The nanobody in this study covered a largely hydrophobic face of a bacterial addiction module antitoxin, made up of an exposed strand, neighboring helices and a short loop. Charged side chains lay around the rim of this patch. All outcomes here are predictions drawn from modeled structures of the two proteins together, and nothing was measured.

Target sequence, possibly a single domain of the protein: MPYDLRVDRQVIKDVGHLDPKIFRQVVTRILELGQNPRPHDSEELKAYRDPKVPGRKGFRADQGEYRVLYTVDEARKVVIVFRVAHRHEVYRVT

Starting nanobody: QVQLQESGGGLVQPGGSLRLSCAASGRTFGILIASWFRQAPGKEREFVAVASWIRDLPFYADSVQGRFTVSRDDAKNTVYLQMNSLKPEDTAVYYCAILAAGGSGNSAAYWGQGTQVTVSS

The two are predicted to dock like this:
């Protein structure tokens, strides 16, 4: 069953300045997370502490030099993408 | 909620044209990003085209560049894929996906159910 995929407003800003090819690749990656939130190359963010829902798990999916940061709520079948960041800036946004 | 309905598919001869539509119905505060994908039997789904209302930067897969064009009609909440110079290898189920603005500032993604395009003599 597909997950309900939501995208935080900040992500719209994050992707708004990407080169067109990178934009396409990142958007495709985001849309696919609603179909499969745990692709084999995703990685759990073990230090992630969700500010709104204690215990909600955070994940990272890579797209070239960029990282798509998201949460998965398995009970509700919801995926929330909350940031897109360059790999060198990821720790600043988590 | 928002529902997507693709239409415009069908059987066409090589070299022909089709225009696919992806109409969003229900409550929406605007489409932000729309993308087309396709899936041929026995193959993985692949990217075809994307249009963005955030940036006016359409982008196409190499295999369709120059033959396919995305466009939109904001008044109808509809996205189009104009497919020209169709080839047998374009045969697939075509899906649209959108990110639509919500009333609360978060966006939500929706996928259509698909429309069949068959290019054959």
């Amino acid at each position: 069953m597909p997950y309900d995929l939501r995208v935080d407003r900040q992500v719209i800003k994050d992707v708004g300045h990407l080169d067109p090819k990178i934009f396409r690749q990142v958007v495709t990656r985001i849309l696919e997370l609603g179909q499969n939130p745990r692709p084999h190359d995703s990685e759990e963010l073990k230090a992630y502490r969700d500010p709104k829902v204690p215990g909600r798990k955070g994940f990272r999916a890579d797209q070239g030099e960029y990282r798509v940061l998201y949460t998965v709520d398995e009970a509700r079948k919801v995926v929330i993408v909350f940031r897109v960041a360059h790999r060198h800036e990821v720790y600043r946004v988590t | 909620q928002v529902q997507l309905q693709e239409s415009g598919g069908g059987l066409v001869q090589p070299g022909g044209s089709l225009r696919l539509s992806c109409a969003a119905s229900g409550r929406t505060f605007g489409i932000l990003i729309a993308s087309w994908f396709r899936q041929a039997p026995g193959k993985e789904r692949e990217f075809v085209a994307v249009a963005s209302w955030i940036r006016d930067l359409p982008f196409y897969a190499d295999s369709v560049q120059g033959r396919f064009t995305v466009s939109r009609d904001d008044a109808k909440n509809t996205v189009y894929l104009q497919m020209n110079s169709l080839k047998p290898e374009d045969t697939a189920v075509y899906y649209c996906a959108i990110l639509a603005a919500g009333g609360s500032g978060n966006s939500a993604a929706y996928w259509g159910q698909g429309t069949q395009v068959t290019v054959s003599s």

Residues are numbered sequentially along each chain, without an antibody numbering scheme. At the start, the binder's CDR3 ran beside the target's strand at Leu5 to Val7, while CDR2 reached from the target's Ile12 across the loop to Arg24. CDR1 lay on the target's Ile12, Phe23 and Val27, and framework residues covered its Arg24, Thr28, Leu31 and Gln35.

Each variant was built on, and compared with, the best design so far, called the incumbent. Substituted residues always belong to the binder, and the partners they touch belong to the target.

The first variant was Leu57Trp + Gly105Ser. Leu57, in CDR2, rested on the target's Pro20, and Gly105, in CDR3, grazed Arg9. The pair was predicted to be tolerated, with no clear gain, so the starting design stayed. Tryptophan still lay on Pro20 and serine found no lasting partner, suggesting that the larger ring fitted but had nothing more to reach.

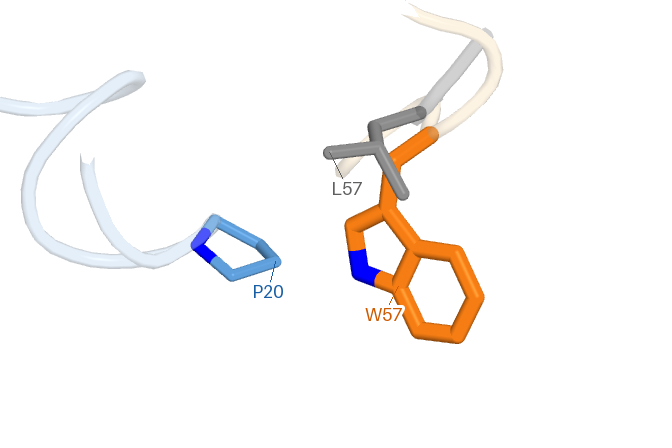
Leu57Trp beside the target's Pro20, with the old side chain gray, the new one orange and target residues blue. Each close-up shows one of several predicted models, with close polar atoms joined by dashes; some don't hold up in repeat predictions, and the text doesn't count them.

Phe59Arg + Asn106Gln altered a CDR2 ring lying across the target's Pro20, Lys21 and Arg24, and a CDR3 residue that skimmed Val7, Asp8 and Arg9. This too was predicted to be tolerated, without displacing the incumbent. Arginine kept Pro20 and Arg24 but lost Lys21. Glutamine hydrogen-bonded to Asp8, and the binder's Gly105 gained a backbone bond to Arg9, so gains and losses may have cancelled.

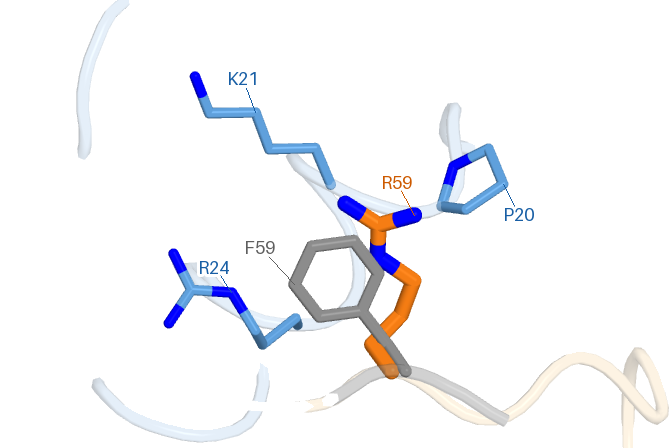
Phe59Arg with the target's Pro20, Lys21 and Arg24.

In Ile33Met + Ile98Leu + Ala108Tyr, the CDR1 isoleucine had sat against the target's Phe23 and Val27. In CDR3, Ile98 had only brushed Leu31, and Ala108 had brushed Leu5 and Arg6. The combination was predicted to be damaging. Methionine kept both partners, leucine had no steady one, and tyrosine settled against Arg6. These contacts do not explain the loss, though flexible methionine may fit less snugly than isoleucine.

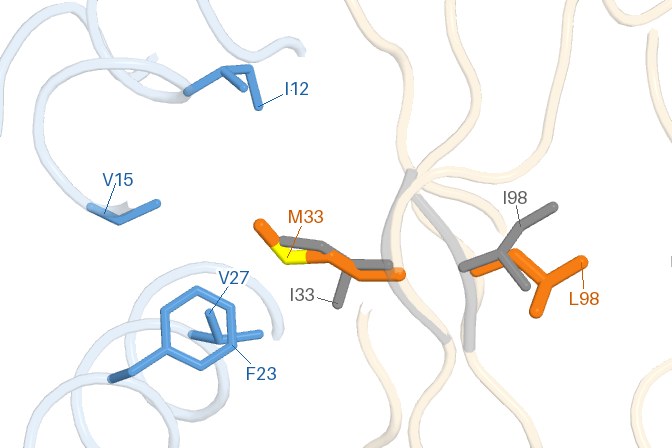
Ile33Met and Ile98Leu with the target's Ile12, Val15, Phe23 and Val27.

Ser35Arg + Leu99Tyr replaced a CDR1 serine at the edge of the target's Leu31 and a CDR3 leucine touching Val7. The result was predicted to be severely damaging, and no reliable binding arrangement emerged. Both new side chains are larger and carry polar groups, so either might have crowded this hydrophobic area.

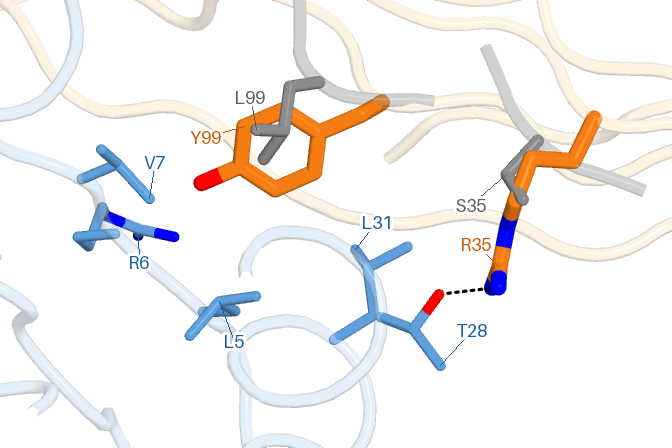
Leu99Tyr and Ser35Arg near the target's Leu5, Val7, Thr28 and Leu31.

Gly105Tyr + Ser107Ile changed CDR3, where the glycine had slight contact with the target's Arg9 and the serine formed a backbone hydrogen bond with Val7. Predicted to be advantageous, this variant became the incumbent. Isoleucine kept the bond and added side-chain contact with Val7, Arg9 and Ile12, while tyrosine merely grazed Arg9. Elsewhere, the binder's Val50 gained Phe23 and its Leu99 lost Val7. Isoleucine suits strands and covers hydrophobic surface that serine cannot, making it the likelier contributor, although it was not tested alone.

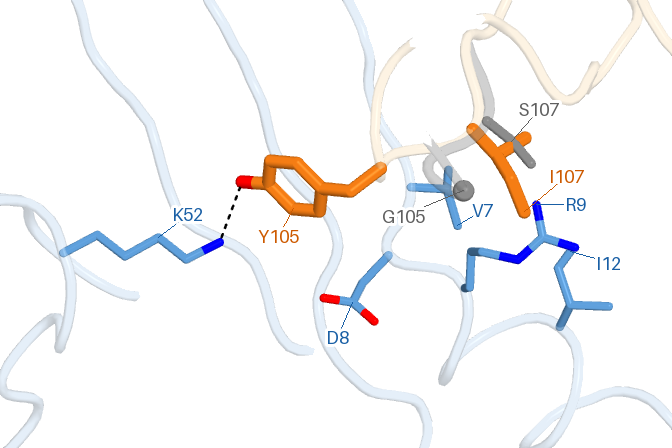
Ser107Ile and Gly105Tyr with the target's Val7, Asp8, Arg9 and Ile12.

Ile33Asp + Ser35Arg put charges into CDR1, replacing the isoleucine on the target's Phe23 and Val27 and the serine near Leu31. The pair was predicted to be highly damaging, and the model could not place the binder with confidence. Burying charge against hydrocarbon is costly, a plausible problem for either substitution. Arg35 had also appeared in the earlier variant that could not be placed.

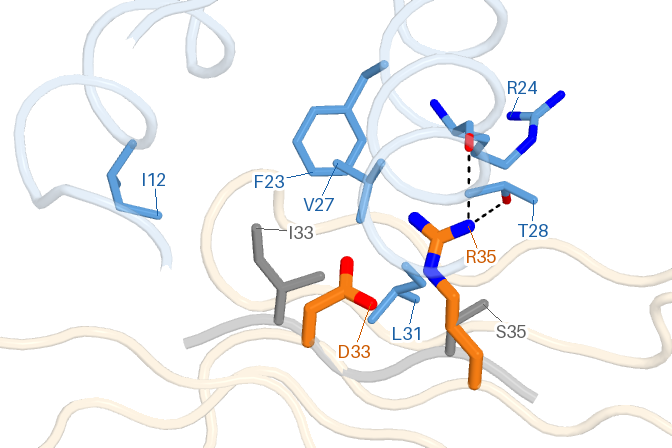
Ser35Arg and Ile33Asp near the target's Phe23, Val27, Thr28 and Leu31.

Leu57Trp + Ile107Phe changed a leucine that had no steady partner in this incumbent and the isoleucine nestled among the target's Val7, Arg9 and Ile12. Together they were predicted to be very damaging. Tryptophan made no lasting contact. Phenylalanine retained the backbone bond, Arg9 and Ile12, but no longer packed against Val7, and neighboring contacts shifted. Since Trp57 had been tolerated before, the rigid ring at 107 was the likelier misfit.

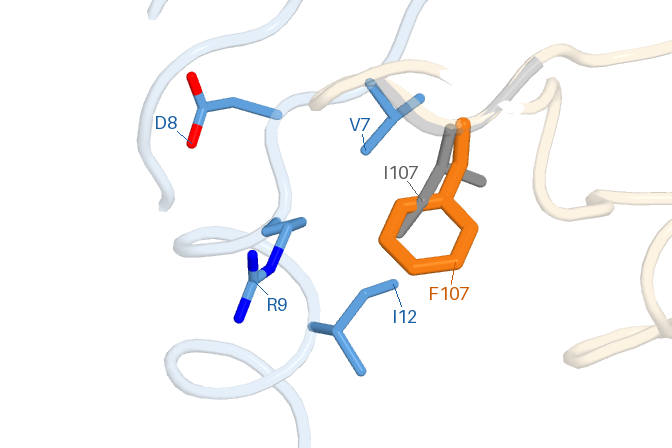
Ile107Phe with the target's Val7, Asp8, Arg9 and Ile12.

Asn106Glu + Ala108Tyr involved the CDR3 residues flanking Ile107. The asparagine now lay against the target's Arg6, and the alanine lightly touched Leu5 and Arg6. This change was predicted to be advantageous, and both substitutions were carried forward. Glutamate formed a salt bridge with Arg6 while tyrosine packed against it, a sensible pairing because arginine offers both a positive charge and a broad surface for a ring.

Farther away, the binder's Arg55 gained a bond to the Val15 backbone but left His17, its Leu57 reached Phe23, and its Leu32 left Ile12. Tyr108 had earlier belonged to a losing variant, so any benefit from it apparently depended on the accompanying substitutions.

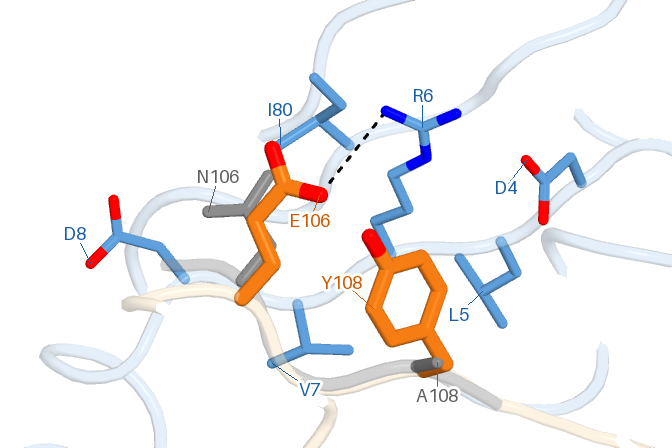
Asn106Glu and Ala108Tyr along the target's strand at Leu5, Arg6 and Val7.

Ile33Val + Ala101Thr shortened the side chain on the target's Phe23 and Val27 and altered a CDR3 alanine with no regular partner. It was predicted to be damaging. Valine hardly reached either residue, threonine made no steady contact, and the binder's Arg55 lost its bond to Val15. Removing even one carbon at 33 probably loosened the packing.

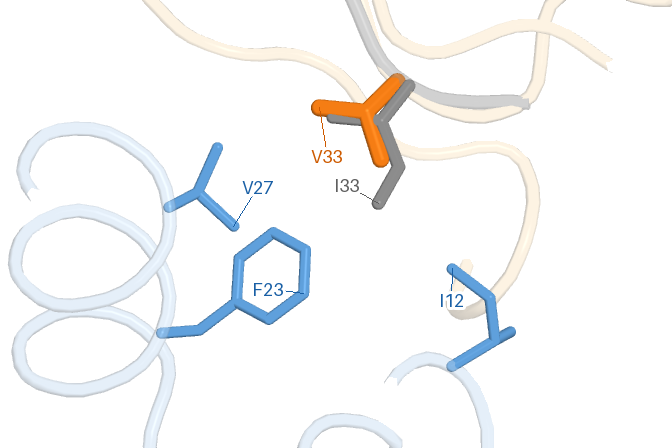
Ile33Val with the target's Ile12, Phe23 and Val27.

Ile54Tyr + Arg55Trp reworked CDR2. Ile54 had touched the target's Ile12, while Arg55 had hydrogen-bonded to the backbone of Val15, Gly16 and Leu18. The aromatic pair was predicted to be severely damaging. Tyrosine lost Ile12, and tryptophan lay on Ile12, Gly16 and Phe23 without any of arginine's bonds. Backbone carbonyls exposed at a helix end suit a positively charged hydrogen-bond donor, and extra packing was probably a poor replacement.

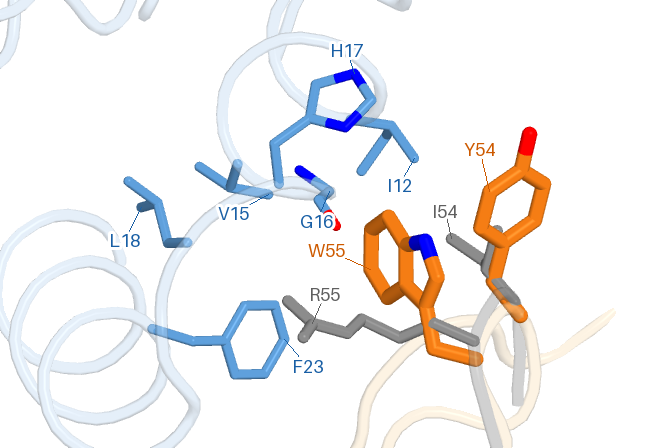
Arg55Trp and Ile54Tyr with the target's Ile12, Val15, Gly16, Leu18 and Phe23.

Ile33Ala + Tyr105Gly trimmed the isoleucine on the target's Phe23 and Val27, along with the tyrosine, whose backbone now bonded to Arg9. The variant was predicted to be highly damaging and yielded no trustworthy model of the complex. Glycine at 105 had been compatible with earlier complexes, so a cavity at 33 seems the likelier cause, though a floppier CDR3 could have contributed.

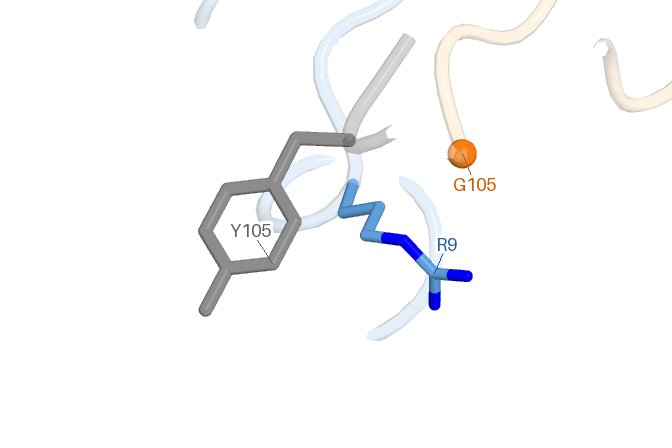
Tyr105Gly beside the target's Arg9.

Ser52Pro + Phe59Ser changed the CDR2 serine against the target's Phe23 and the ring spanning Pro20, Lys21 and Arg24. These substitutions were predicted to be very damaging. Proline still touched Phe23, but Ser59 lost Lys21, and the binder's Arg45 and Arg55 lost their bonds to Gln35 and Val15, respectively. Losing Lys21 had been tolerated with arginine at 59, so serine's small size or proline's constraint on the backbone is a better explanation.

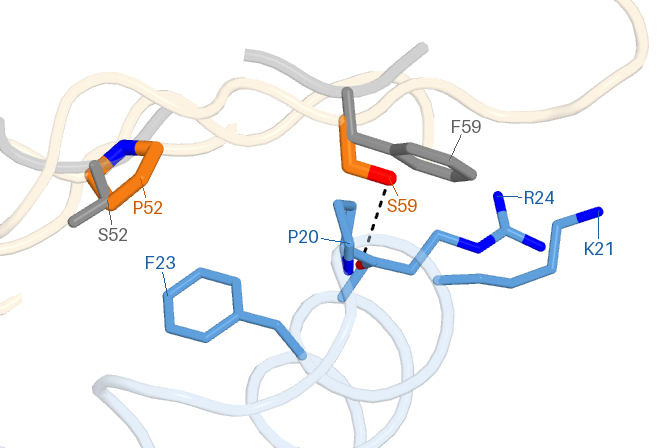
Phe59Ser and Ser52Pro with the target's Pro20, Lys21, Phe23 and Arg24.

Ile33Leu + Tyr108Val swapped the isoleucine on the target's Phe23 and Val27 for its isomer and removed the ring on Arg6. The effect was predicted to be strongly damaging. Leucine kept both partners, but valine only skimmed Leu5 and Arg6, and the same bonds to Gln35 and Val15 disappeared. Uncovering Arg6 may have been costly, and leucine's different branching may have shifted the fit.

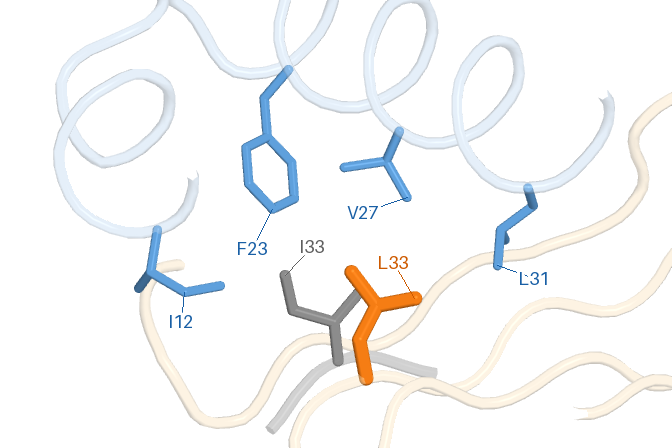
Ile33Leu with the target's Ile12, Phe23, Val27 and Leu31.

Ile33His + Val50Ser + Ile107Asp made hydrophobic positions polar. Ile33 had covered the target's Phe23 and Val27, Val50 had covered Phe23 and Arg24, and Ile107 had covered Val7, Arg9 and Ile12. The set was predicted to be severely damaging. Histidine retained only Val27, serine scarcely reached Arg24, and aspartate kept just the backbone bond. Packing was lost at every site, suggesting that backbone pairing could not make up for missing hydrophobic contact.

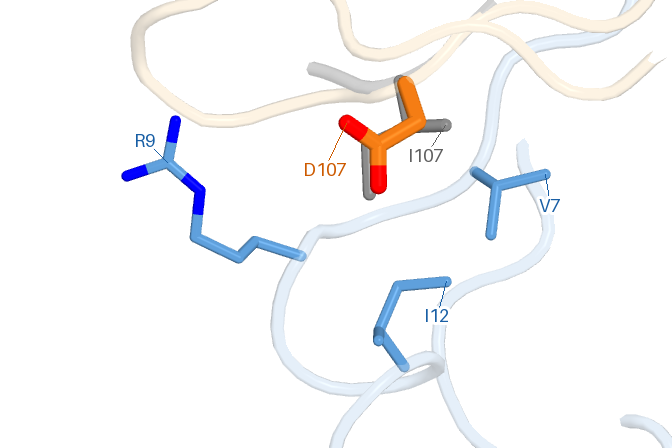
Ile107Asp with the target's Val7, Arg9 and Ile12.

Ile33Leu + Arg55Lys + Ala109Val made conservative changes to the residue on the target's Phe23 and Val27, the arginine bonded to the loop, and the CDR3 alanine paired with Leu5. Even so, it was predicted to be highly damaging. Leucine kept its partners and valine added Leu31, while lysine bonded to Gly16 and Leu18 but not Val15. The binder's Leu57 came away from Pro20 and Phe23. Small differences in shape may have tilted the binder, but no single substitution can be blamed.

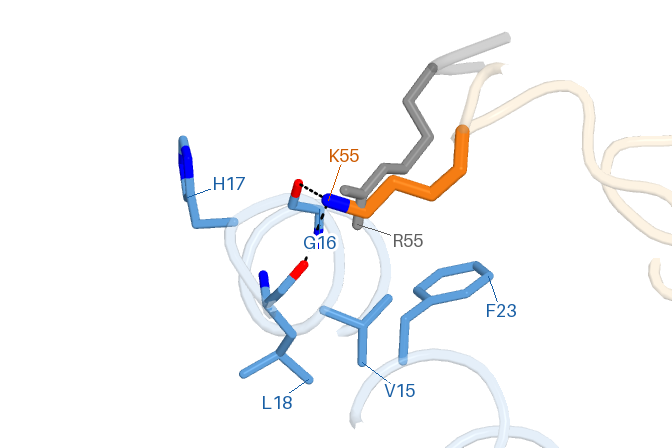
Arg55Lys with the target's Val15, Gly16, His17, Leu18 and Phe23.

Phe59Tyr + Ala109Phe added a hydroxyl to the ring on the target's Pro20, Lys21 and Arg24, and enlarged the alanine that both bonded to and rested on Leu5. The pair was predicted to be severely damaging, with no dependable placement of the binder. Position 59 had accommodated arginine, so crowding at 109 is the more plausible cause, in keeping with the loss in the Val109 variant.

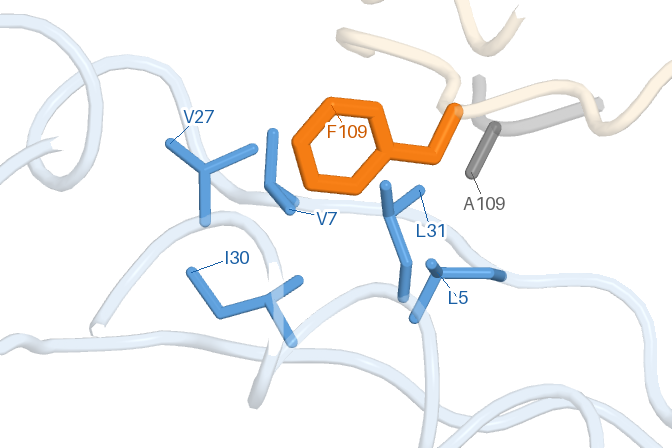
Ala109Phe near the target's Leu5, Val7, Val27, Ile30 and Leu31.

In Leu57Phe + Ile107Val + Tyr108Phe, the original residues had touched the target's Pro20 and Phe23, its Val7, Arg9 and Ile12, and its Arg6, respectively. This variant was predicted to be damaging. Phe57 lost Phe23, whereas Val107 and Phe108 kept their partners. The lost contact or the smaller side chain at 107 could have thinned the packing.

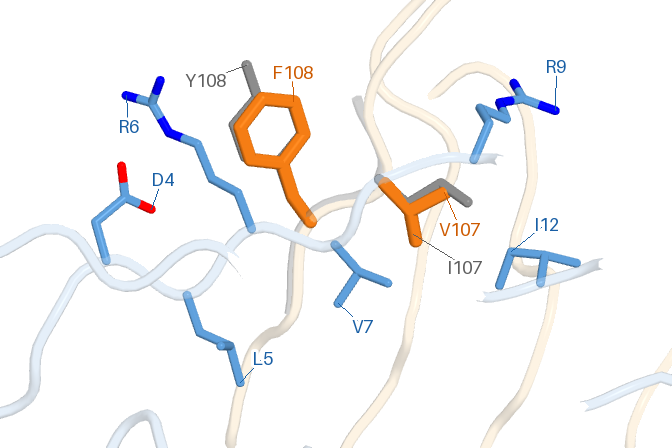
Ile107Val and Tyr108Phe with the target's Arg6, Val7, Arg9 and Ile12.

Thr28Ile + Pro58Thr + Leu99Ile changed residues in CDR1 and CDR2 that had no steady partners, plus the CDR3 leucine then resting on the target's Leu31. The combination was predicted to be advantageous and replaced the incumbent. Ile99 still touched Leu31, and the other two stayed clear of the target. The contacts leave the gain unexplained, although isoleucine and threonine favor extended backbones and may have steadied the binder.

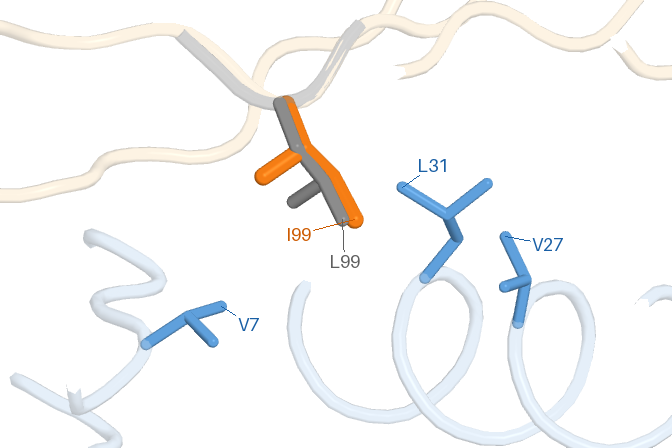
Leu99Ile with the target's Val7, Val27 and Leu31.

That variant was the best overall, carrying Thr28Ile + Pro58Thr + Leu99Ile + Gly105Tyr + Asn106Glu + Ser107Ile + Ala108Tyr. Its interface was modeled with confidence, and it was predicted to be a large improvement on the start.

Final nanobody: QVQLQESGGGLVQPGGSLRLSCAASGRIFGILIASWFRQAPGKEREFVAVASWIRDLTFYADSVQGRFTVSRDDAKNTVYLQMNSLKPEDTAVYYCAIIAAGGSYEIYAYWGQGTQVTVSS

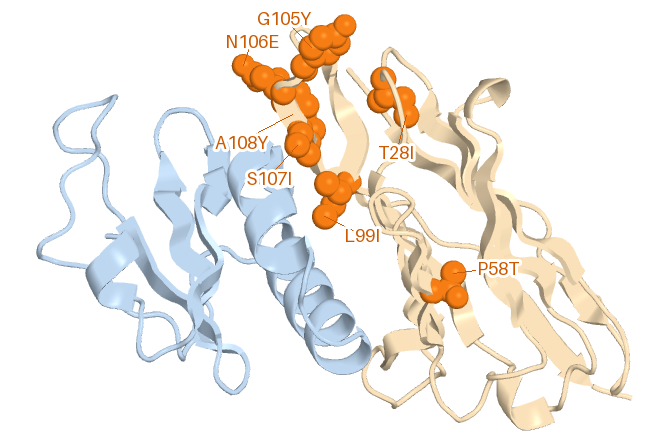
The final complex, with the target pale blue, the binder pale orange and side chains that differ from the start shown as orange spheres.

Along the target's strand, the predictions favor backbone pairing from binder positions 107 and 109, supported by well-fitted side chains: isoleucine at 107 against Val7, Arg9 and Ile12, and a small alanine at 109 against Leu5. They also favor glutamate at 106 together with tyrosine at 108, facing the target's Arg6.

On the helices, the predictions favor the binder's Ile33 against Phe23 and Val27, since every variant that replaced it fared worse, though always alongside other substitutions. The binder's Val50 and Leu57 add hydrophobic cover for Phe23, its Ile99 and framework residues cover Leu31, and a large side chain at 59 spans Pro20 and Arg24. Arginine is favored at 55, where it bonds to the backbone of the target's loop. The changes to avoid appear to be charged or undersized side chains against the hydrophobic center, bulky ones at binder positions 35, 107 and 109, and trading Arg55's hydrogen bonds for packing alone.